Tuning an antibody Fv against a DUF6881 protein

The starting design was an antibody Fv set against a DUF6881 domain-containing protein from Aeromicrobium choanae. All structures and outcomes here were computed predictions, untested by experiment.

Starting design: VH: QVHLQQSGAELMKPGASVKISCKATGYTFTGYAMEWVKQRPGHGLEWLGEIYPSDGDTHYNEKFKGKATFTTDTSSNTAYMQLSSLTSEDSAVYYCSRRNFISRRYYWGQGTSVTVSS VL: DIVMTQATPSIPVTPGESVSISCRSNKSLTRGNGSGYLYWFLQRPGQSPRLLIFRGSNRASGVPDRFSGSGSGTAFTLRISRVEAADVGIYFCLQIFKKPKTFGAGTKLELK

Target: MRHLQVRWSHGSTDHQVMLYSEIDNDGYEIRKVDEYANGRLDLAGEGIETGSTGLGTERIPPMEEINVDPQSRAAPLDPVEFEQIWDRAKAWFDLP

Computed backbone of the complex, before any changes:
């Protein structure tokens, strides 16, 4: 189990600016939070999906490959920080 | 920068086999799955499946299992698809494609036309 | 397998008109309150497909805002306002909710 954050640099208000992922040992996302420039959060996982956010259907590439794209900056994410982000996203939608 | 270059058109006889190549540049070949798509006029597009070059993990559309076989050569950054026991139903344009994880942009090869004639 | 249906095989248009293209699935492509796992592509003659819309309503980078996607569950619509000559081609929906990924049969947009 590992966690990943990715900053996506673009000029659009329609796309997320940060992605936060929990990834299982087989390389698949099992929870995800998307953050938008205005602070809105969307989430996917545990049977929940909001907005345009959904779990990837493909294995997550290594961080080094994500970072080849100059608009992307991937870094490891502390599991405790992921849980805090996950809880904030659930609170945004008044979820238990 | 991502580019997928496919092999040229093939004219084949029924019962033969053909192997199509897709050479990848502009990214690390083993970092992403390669997908294959079939297009026949009047039948639209059909997803044939995918292969992960890093470990050879392969997922076929059950309809094409046994017809199509995916392989990769990581030393040449090339994915291959072999079609066996060709019939006229295999006459189509075949694409390799790859999706970007963040932007979800698709990158497509130029297509390889396979014609099976009697 | 999830069956994708585009009931209209061809739509003749005059430049400047607005059109809608429909796509239906035999199973829901949404989970919870989320958007559909539904993509829209345009294929111009002699070219590879180009992504227009992902996840039901999100425009891909570089796609003009006159293209919009809507819908949820089993019914999805691509709307094109102010159609241009460059918009002619075949429009496909694709579901990626479950493997195998499946496409609609396509809707051809033609100039009158």
């Amino acid at each position: 189990m590992r966690h990943l954050q990715v900053r996506w640099s673009h000029g659009s208000t329609d796309h997320q600016v940060m992605l936060y992922s929990e990834i299982d040992n087989d390389g698949y996302e099992i929870r995800k939070v998307d953050e938008y420039a205005n602070g809105r959060l969307d989430l996917a996982g545990e049977g929940i999906e909001t907005g345009s956010t959904g779990l990837g259907t493909e294995r997550i590439p290594p961080m080094e490959e994500i970072n080849v794209d100059p608009q992307s900056r991937a870094a490891p994410l502390d599991p405790v920080e992921f849980e805090q982000i996950w809880d904030r996203a659930k609170a945004w939608f008044d979820l238990p | 920068q991502v580019h997928l270059q496919q092999s040229g058109a093939e004219l084949m006889k029924p019962g033969a086999s053909v192997k199509i190549s897709c050479k990848a540049t502009g990214y690390t070949f083993t970092g992403y799955a390669m997908e294959w798509v079939k297009q026949r006029p009047g039948h639209g597009l059909e997803w044939l499946g995918e292969i992960y070059p890093s470990d050879g993990d392969t997922h076929y559309n059950e309809k094409f299992k046994g017809k199509a076989t995916f392989t990769t050569d990581t030393s040449s950054n090339t994915a291959y698809m072999q079609l066996s026991s060709l019939t006229s139903e295999d006459s189509a344009v075949y694409y390799c494609s790859r999706r970007n994880f963040i932007s979800r942009r698709y990158y497509w090869g130029q297509g390889t036309s396979v014609t099976v004639s009697s | 397998d999830i069956v994708m249906t585009q009931a209209t095989p061809s739509i003749p248009v005059t430049p400047g008109e607005s059109v809608s293209i429909s796509c239906r699935s035999n199973k829901s492509l949404t989970r919870g309150n989320g958007s559909g796992y539904l993509y829209w592509f345009l294929q111009r003659p002699g070219q590879s497909p180009r992504l227009l819309i992902f996840r039901g309503s999100n425009r891909a980078s570089g796609v003009p805002d006159r293209f919009s996607g809507s819908g949820s569950g089993t019914a999805f619509t691509l709307r094109i306002s102010r159609v241009e000559a460059a918009d002619v081609g075949i429009y496909f929906c694709l579901q990626i909710f479950k493997k195998p990924k499946t496409f609609g049969a396509g809707t051809k947009l033609e100039l009158k």

Numbering runs sequentially along each chain, rather than by an antibody scheme. Binder residues are marked VH or VL, and unmarked ones belong to the target.

The Fv sat mainly on target loops. VH Tyr52, VH Ser54, VH Asp55 and VH Asp57 gathered around Arg59, while VH Arg99 and VL Lys101 formed salt bridges with Glu58. In CDR-H3, VH Phe101 and VH Ile102 covered a hydrophobic patch including Val6, Trp8, Ile60 and Ile66. CDR-H1 reached the helical Glu65, and CDR-L1 lay along Glu49 and Gly51.

1. The predicted affinity conferred by VL Ser35Asn roughly equaled that of the starting design, which remained the running best. This CDR-L1 position kept its backbone hydrogen bond with Gly51 and traded a side-chain bond for packing against Gly51 and Ser52, apparently an even exchange.

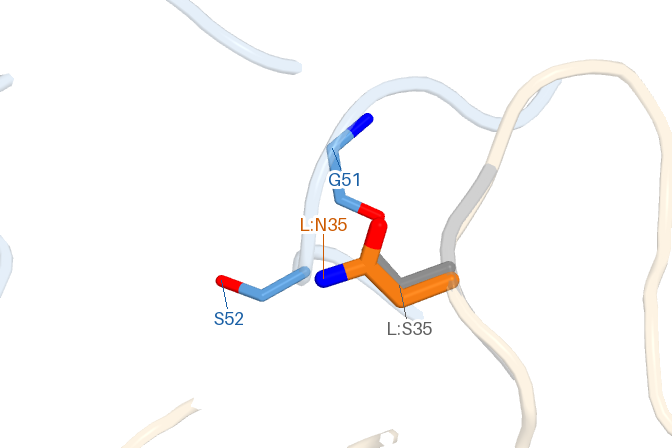
VL Ser35Asn beside Gly51 and Ser52, with the old side chain gray, the new one orange and target residues blue. Each close-up shows one of several predicted models, with close polar atoms joined by dashes; the text counts only contacts that most of the models share.

2. With VL Gly34Tyr, the binder was predicted to bind much as before, and the swap was dropped. The tyrosine lay against Glu49 and Ser52 through Gly54, but VL Arg31 lost its salt bridge to Glu49, perhaps cancelling the gain.

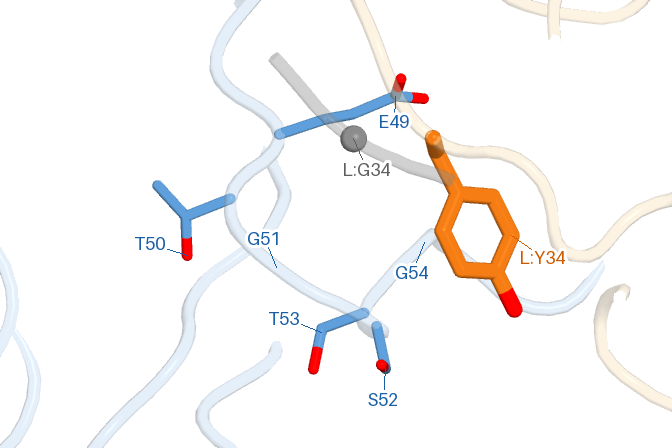
VL Gly34Tyr along the target loop from Glu49 to Gly54.

3. Relative to the running best, VH Tyr32Arg/Tyr52Leu/Ser54Asp seemed to strongly disfavor modelled complex formation. The original residues had touched Pro61 and made two hydrogen bonds to Arg59. The variant could not be placed reliably, so its contacts were unknown and no single swap could be blamed.

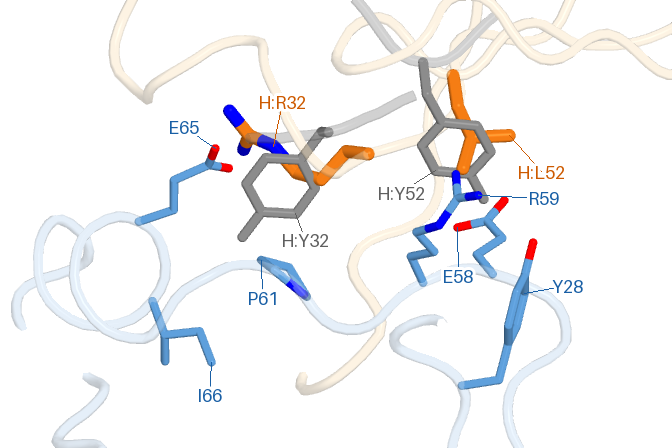
VH Tyr32Arg/Tyr52Leu with Glu58, Arg59, Pro61 and Glu65.

4. VL Ile96Arg, when placed in the running best, favorably shifted predicted binding and was carried forward. In CDR-L3, isoleucine had only grazed Thr57, whereas arginine formed a salt bridge with Glu58. Positive charge plausibly suited this spot because Glu58 also lay near the acidic VH Glu35 and VH Glu50.

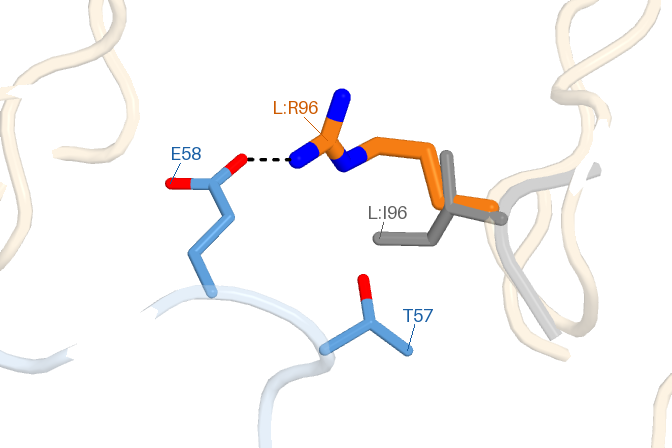
VL Ile96Arg beside Thr57 and Glu58.

5. The VL Gly34Asp variant was assessed next, and its computed binding was weaker than that of the running best. Aspartate only brushed Gly51, and CDR-L1 lost backbone hydrogen bonds with Glu49 and Gly51. Since tyrosine had been tolerated here, negative charge near Glu49 was a likelier cause than size.

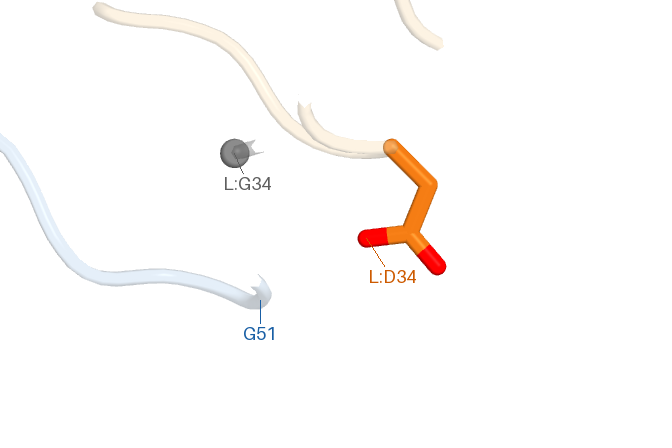
VL Gly34Asp near Gly51, with the old binder laid onto the new pose.

6. The expected affinity conferred by VL Phe54Ile about matched that of the running best, which stayed unchanged. Both side chains at this framework position made only glancing contact with His15, suggesting that the aromatic ring contributed little.

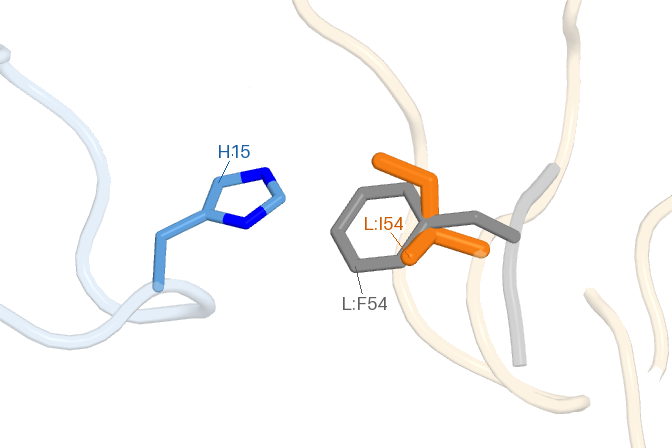
VL Phe54Ile beside His15.

7. With VL Arg31Leu, the binder was predicted to bind less avidly. Leucine still rested against Glu49 but could not replace the CDR-L1 arginine's salt bridge. A hydrophobic contact was apparently a poor substitute beside a carboxylate.

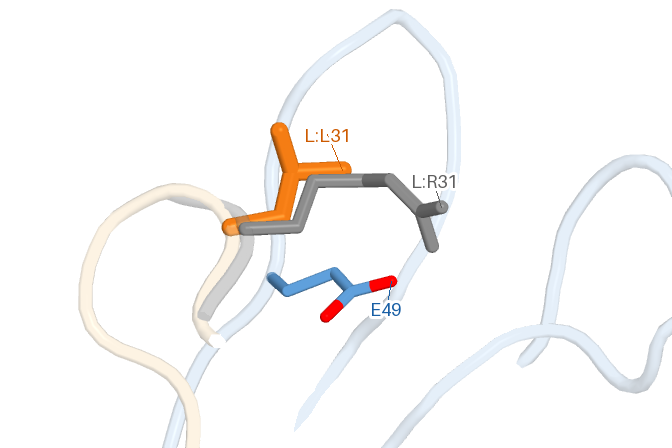
VL Arg31Leu beside Glu49.

8. Relative to the running best, VL Tyr37Ser seemed to favor modelled complex formation, and it was kept. Tyrosine had packed and hydrogen bonded with Glu49, while serine made no lasting target contact. Elsewhere, VL Thr30 gained a hydrogen bond to Glu49, VL Arg55 met Gly54, and VL Lys99 met Thr57. The smaller residue may have let its neighbors settle differently in this design.

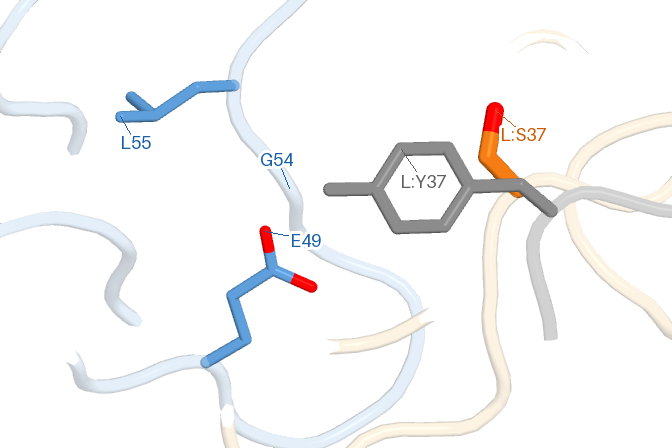
VL Tyr37Ser with Glu49, Gly54 and Leu55.

9. VH Tyr32Arg, when placed in the running best, unfavorably shifted predicted binding. The CDR-H1 arginine stayed against Pro61 and gained a salt bridge to Glu58, but the tyrosine's packing with Glu65 disappeared, as did the hydrogen bonds from VH Thr28 to Glu65. Glu58 already had several cationic partners, so another may have added little.

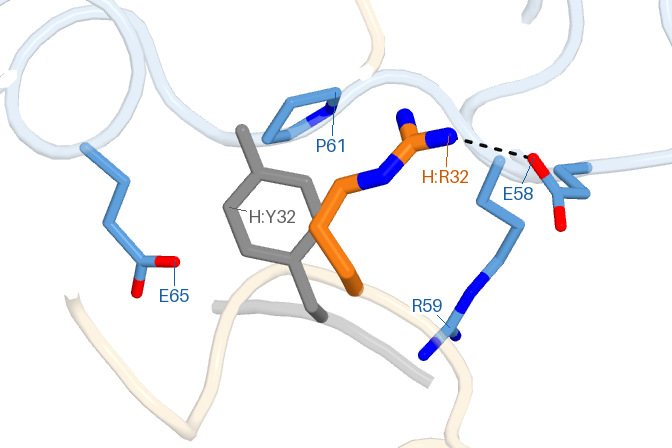
VH Tyr32Arg with Glu58, Arg59, Pro61 and Glu65.

10. For the VH Gly31Tyr variant, computed binding was far weaker than that of the running best. Glycine had skimmed Pro61 and Pro62, and tyrosine pressed against Pro62 and Glu65. Contacts broke across the interface, including the salt bridge from VH Asp57 to Arg59, suggesting that the ring nudged the Fv out of position.

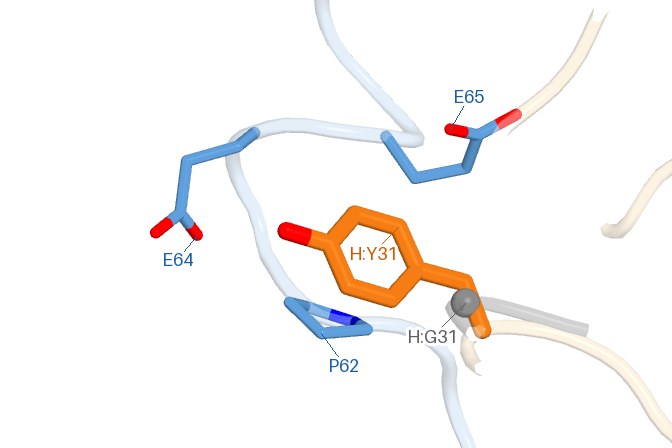
VH Gly31Tyr with Pro62, Glu64 and Glu65.

11. The predicted affinity conferred by VH Glu50Pro trailed that of the running best. Proline removed a negative charge near Glu58 but made no stable contact itself, and VL Lys99 lost its hold on Thr57. Proline may have distorted the base of CDR-H2 enough to outweigh any relief from repulsion.

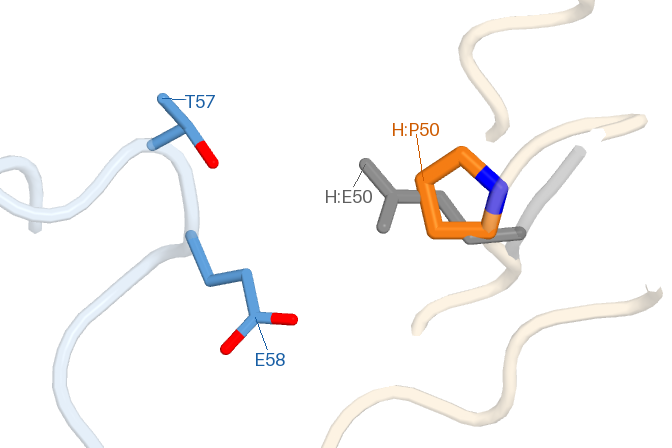
VH Glu50Pro near Thr57 and Glu58.

12. With VH Tyr52Arg, the binder was expected to bind far less avidly. The CDR-H2 tyrosine had lain against Arg59 and hydrogen bonded to its backbone. No dependable pose emerged for the variant, as in the earlier one carrying leucine here, which suggested that this tyrosine was an anchor.

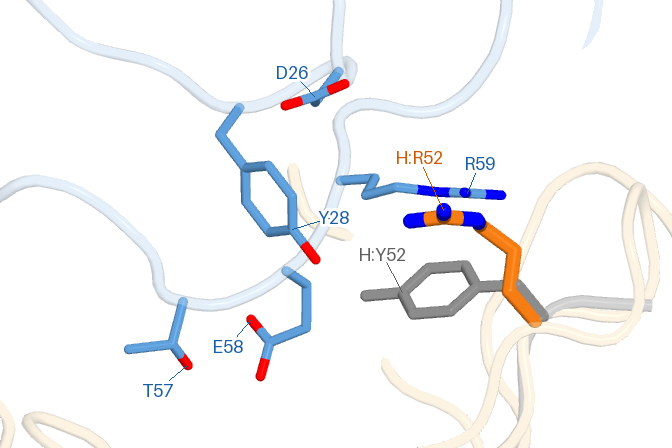
VH Tyr52Arg laid onto the earlier design's pose, near Tyr28, Glu58 and Arg59.

13. Relative to the running best, VL Arg96Phe seemed to disfavor modelled complex formation. Phenylalanine gave up the Glu58 salt bridge and, like the original isoleucine, scarcely reached Thr57. Two hydrophobic residues had now trailed arginine, pointing to charge rather than bulk as the useful property.

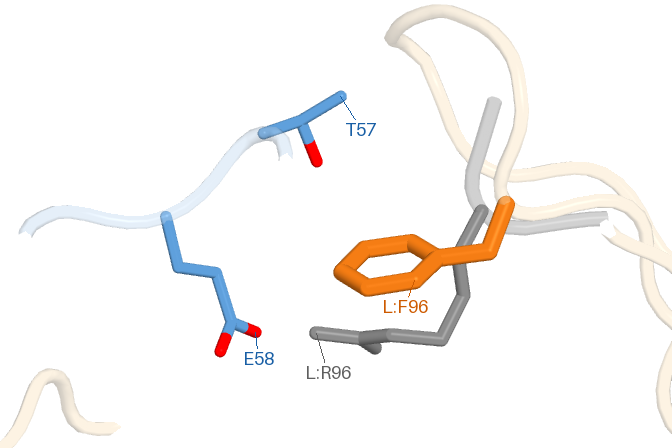
VL Arg96Phe beside Thr57 and Glu58.

14. VH Asp57Pro/Phe101His with VL Arg55Gln, when placed in the running best, shifted predicted binding sharply for the worse. Salt bridges from VH Asp57 to Arg59 and from VL Arg55 to Glu49 vanished. Where phenylalanine had covered Glu29, Ile60, Pro61 and Ile66, histidine retained only Ile60. Any of these losses could have mattered.

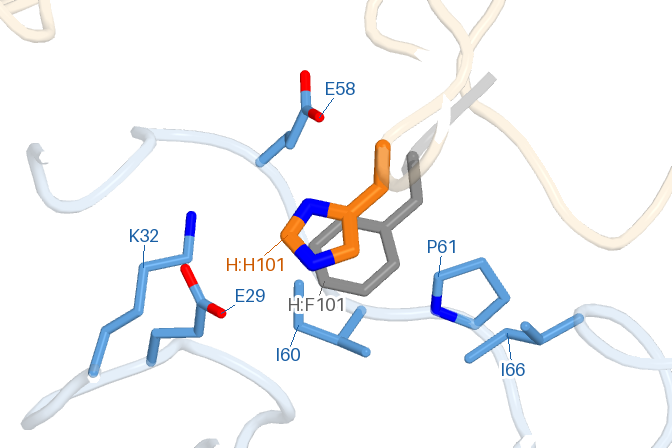
VH Phe101His with Glu29, Ile60, Pro61 and Ile66.

15. The variant combining VH Tyr27Trp/Ile102Pro with VL Phe97Lys had stronger computed binding than the running best, and replaced it. Proline kept the isoleucine's contacts with Val6 and Trp8 and exchanged Ile66 for Leu19. The other two positions had little target contact before or after, although hydrogen bonding to Glu65 passed from VH Thr28 to VH Thr30 and VH Gly31. The gain could be credited only to the combination.

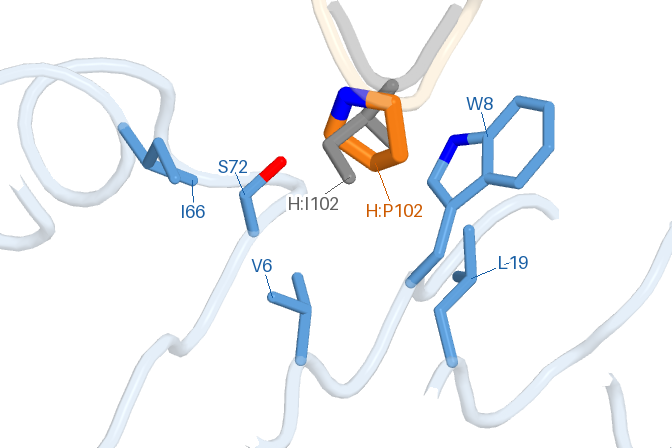
VH Ile102Pro with Val6, Trp8, Leu19 and Ile66.

16. The predicted affinity conferred by VH Gly31Ser fell below that of the running best. Serine kept the backbone hydrogen bond to Glu65, added one from its hydroxyl and touched Pro61 and Pro62, while contacts around Trp8 rearranged. These changes did not clearly explain the decline.

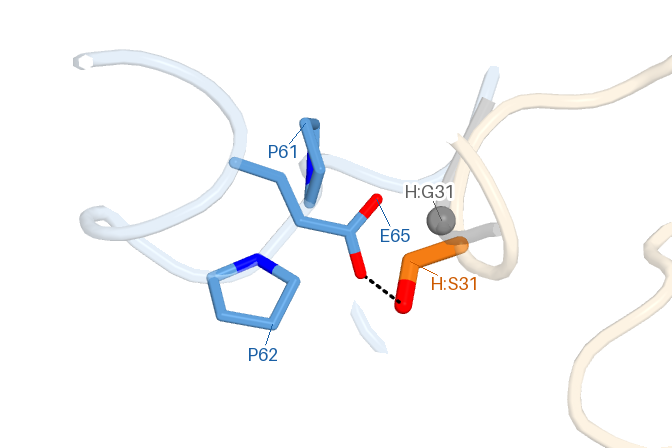
VH Gly31Ser with Pro61, Pro62 and Glu65.

17. With VL Ser35Gly, the binder was expected to bind about as before, so serine stayed. Glycine lost the backbone bond with Gly51 and most of the contact with Ser52. VL Thr30 picked up a hydrogen bond to the Gly51 backbone, possibly compensating.

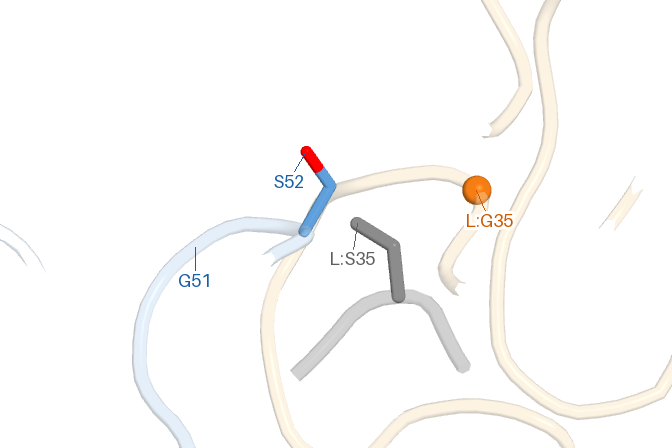
VL Ser35Gly beside Gly51 and Ser52.

18. Relative to the running best, VH Gly31Ser/Arg99Gln with VL Ser37Tyr seemed to leave modelled complex formation about the same, and was not adopted. Serine again met Pro61, Pro62 and Glu65. Glutamine forfeited a Glu58 salt bridge, while the restored tyrosine engaged Glu49, Gly54 and Leu55. Because VH Gly31Ser alone had been unfavorable, the other swaps together apparently offset it.

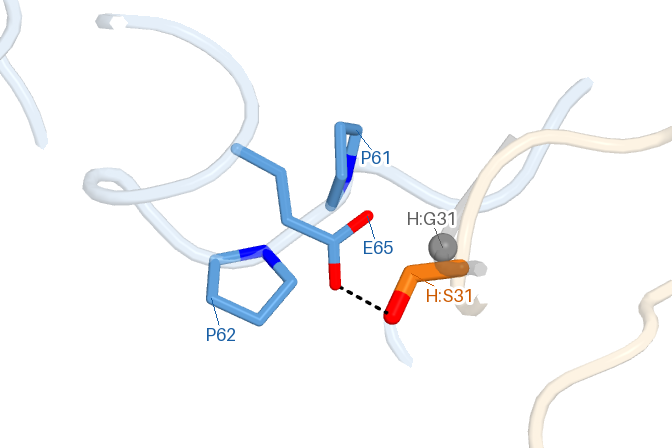
VH Gly31Ser in the combined variant, with Pro61, Pro62 and Glu65.

The best design overall was variant 15, carrying VH Tyr27Trp/Ile102Pro and VL Tyr37Ser/Ile96Arg/Phe97Lys. Its interface was modelled with confidence, and its predicted binding was far better than that of the starting design.

Final design: VH: QVHLQQSGAELMKPGASVKISCKATGWTFTGYAMEWVKQRPGHGLEWLGEIYPSDGDTHYNEKFKGKATFTTDTSSNTAYMQLSSLTSEDSAVYYCSRRNFPSRRYYWGQGTSVTVSS VL: DIVMTQATPSIPVTPGESVSISCRSNKSLTRGNGSGSLYWFLQRPGQSPRLLIFRGSNRASGVPDRFSGSGSGTAFTLRISRVEAADVGIYFCLQRKKKPKTFGAGTKLELK

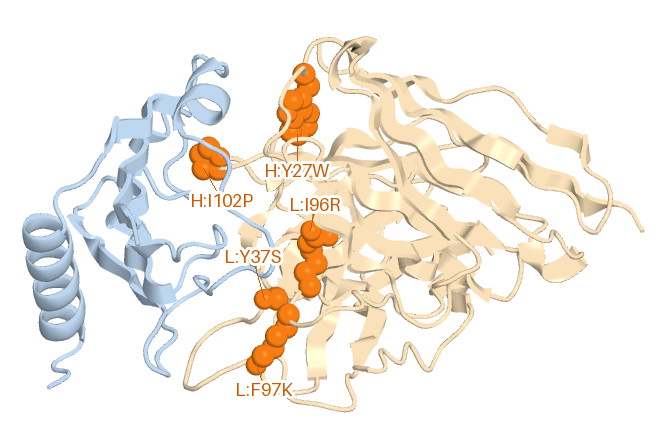
The final complex, with the target pale blue, the binder pale orange and side chains that differ from the start as orange spheres.

The predictions favored a binder that complemented the target's adjacent Glu58 and Arg59. Glu58 took positive side chains, most clearly VL Arg96, alongside VH Arg99 and VL Lys101. Arg59 took the aromatic VH Tyr52 and the acidic VH Asp55 and VH Asp57. Nonpolar VH Phe101 and VH Pro102 covered the hydrophobic patch, though neither position was tested alone. Near Pro61 and Glu65, the predictions preferred the tiny VH Gly31 and the aromatic VH Tyr32. Near Glu49 they preferred the positive VL Arg31 and the small VL Ser37, whose advantage may depend on its surroundings.

They disfavored replacing VH Tyr52, adding bulk at VH position 31, placing proline at VH position 50 or an acid at VL position 34, and exchanging the arginines at VL positions 31 and 96 for hydrophobic residues. A new local contact often brought no predicted benefit when established ones were lost elsewhere.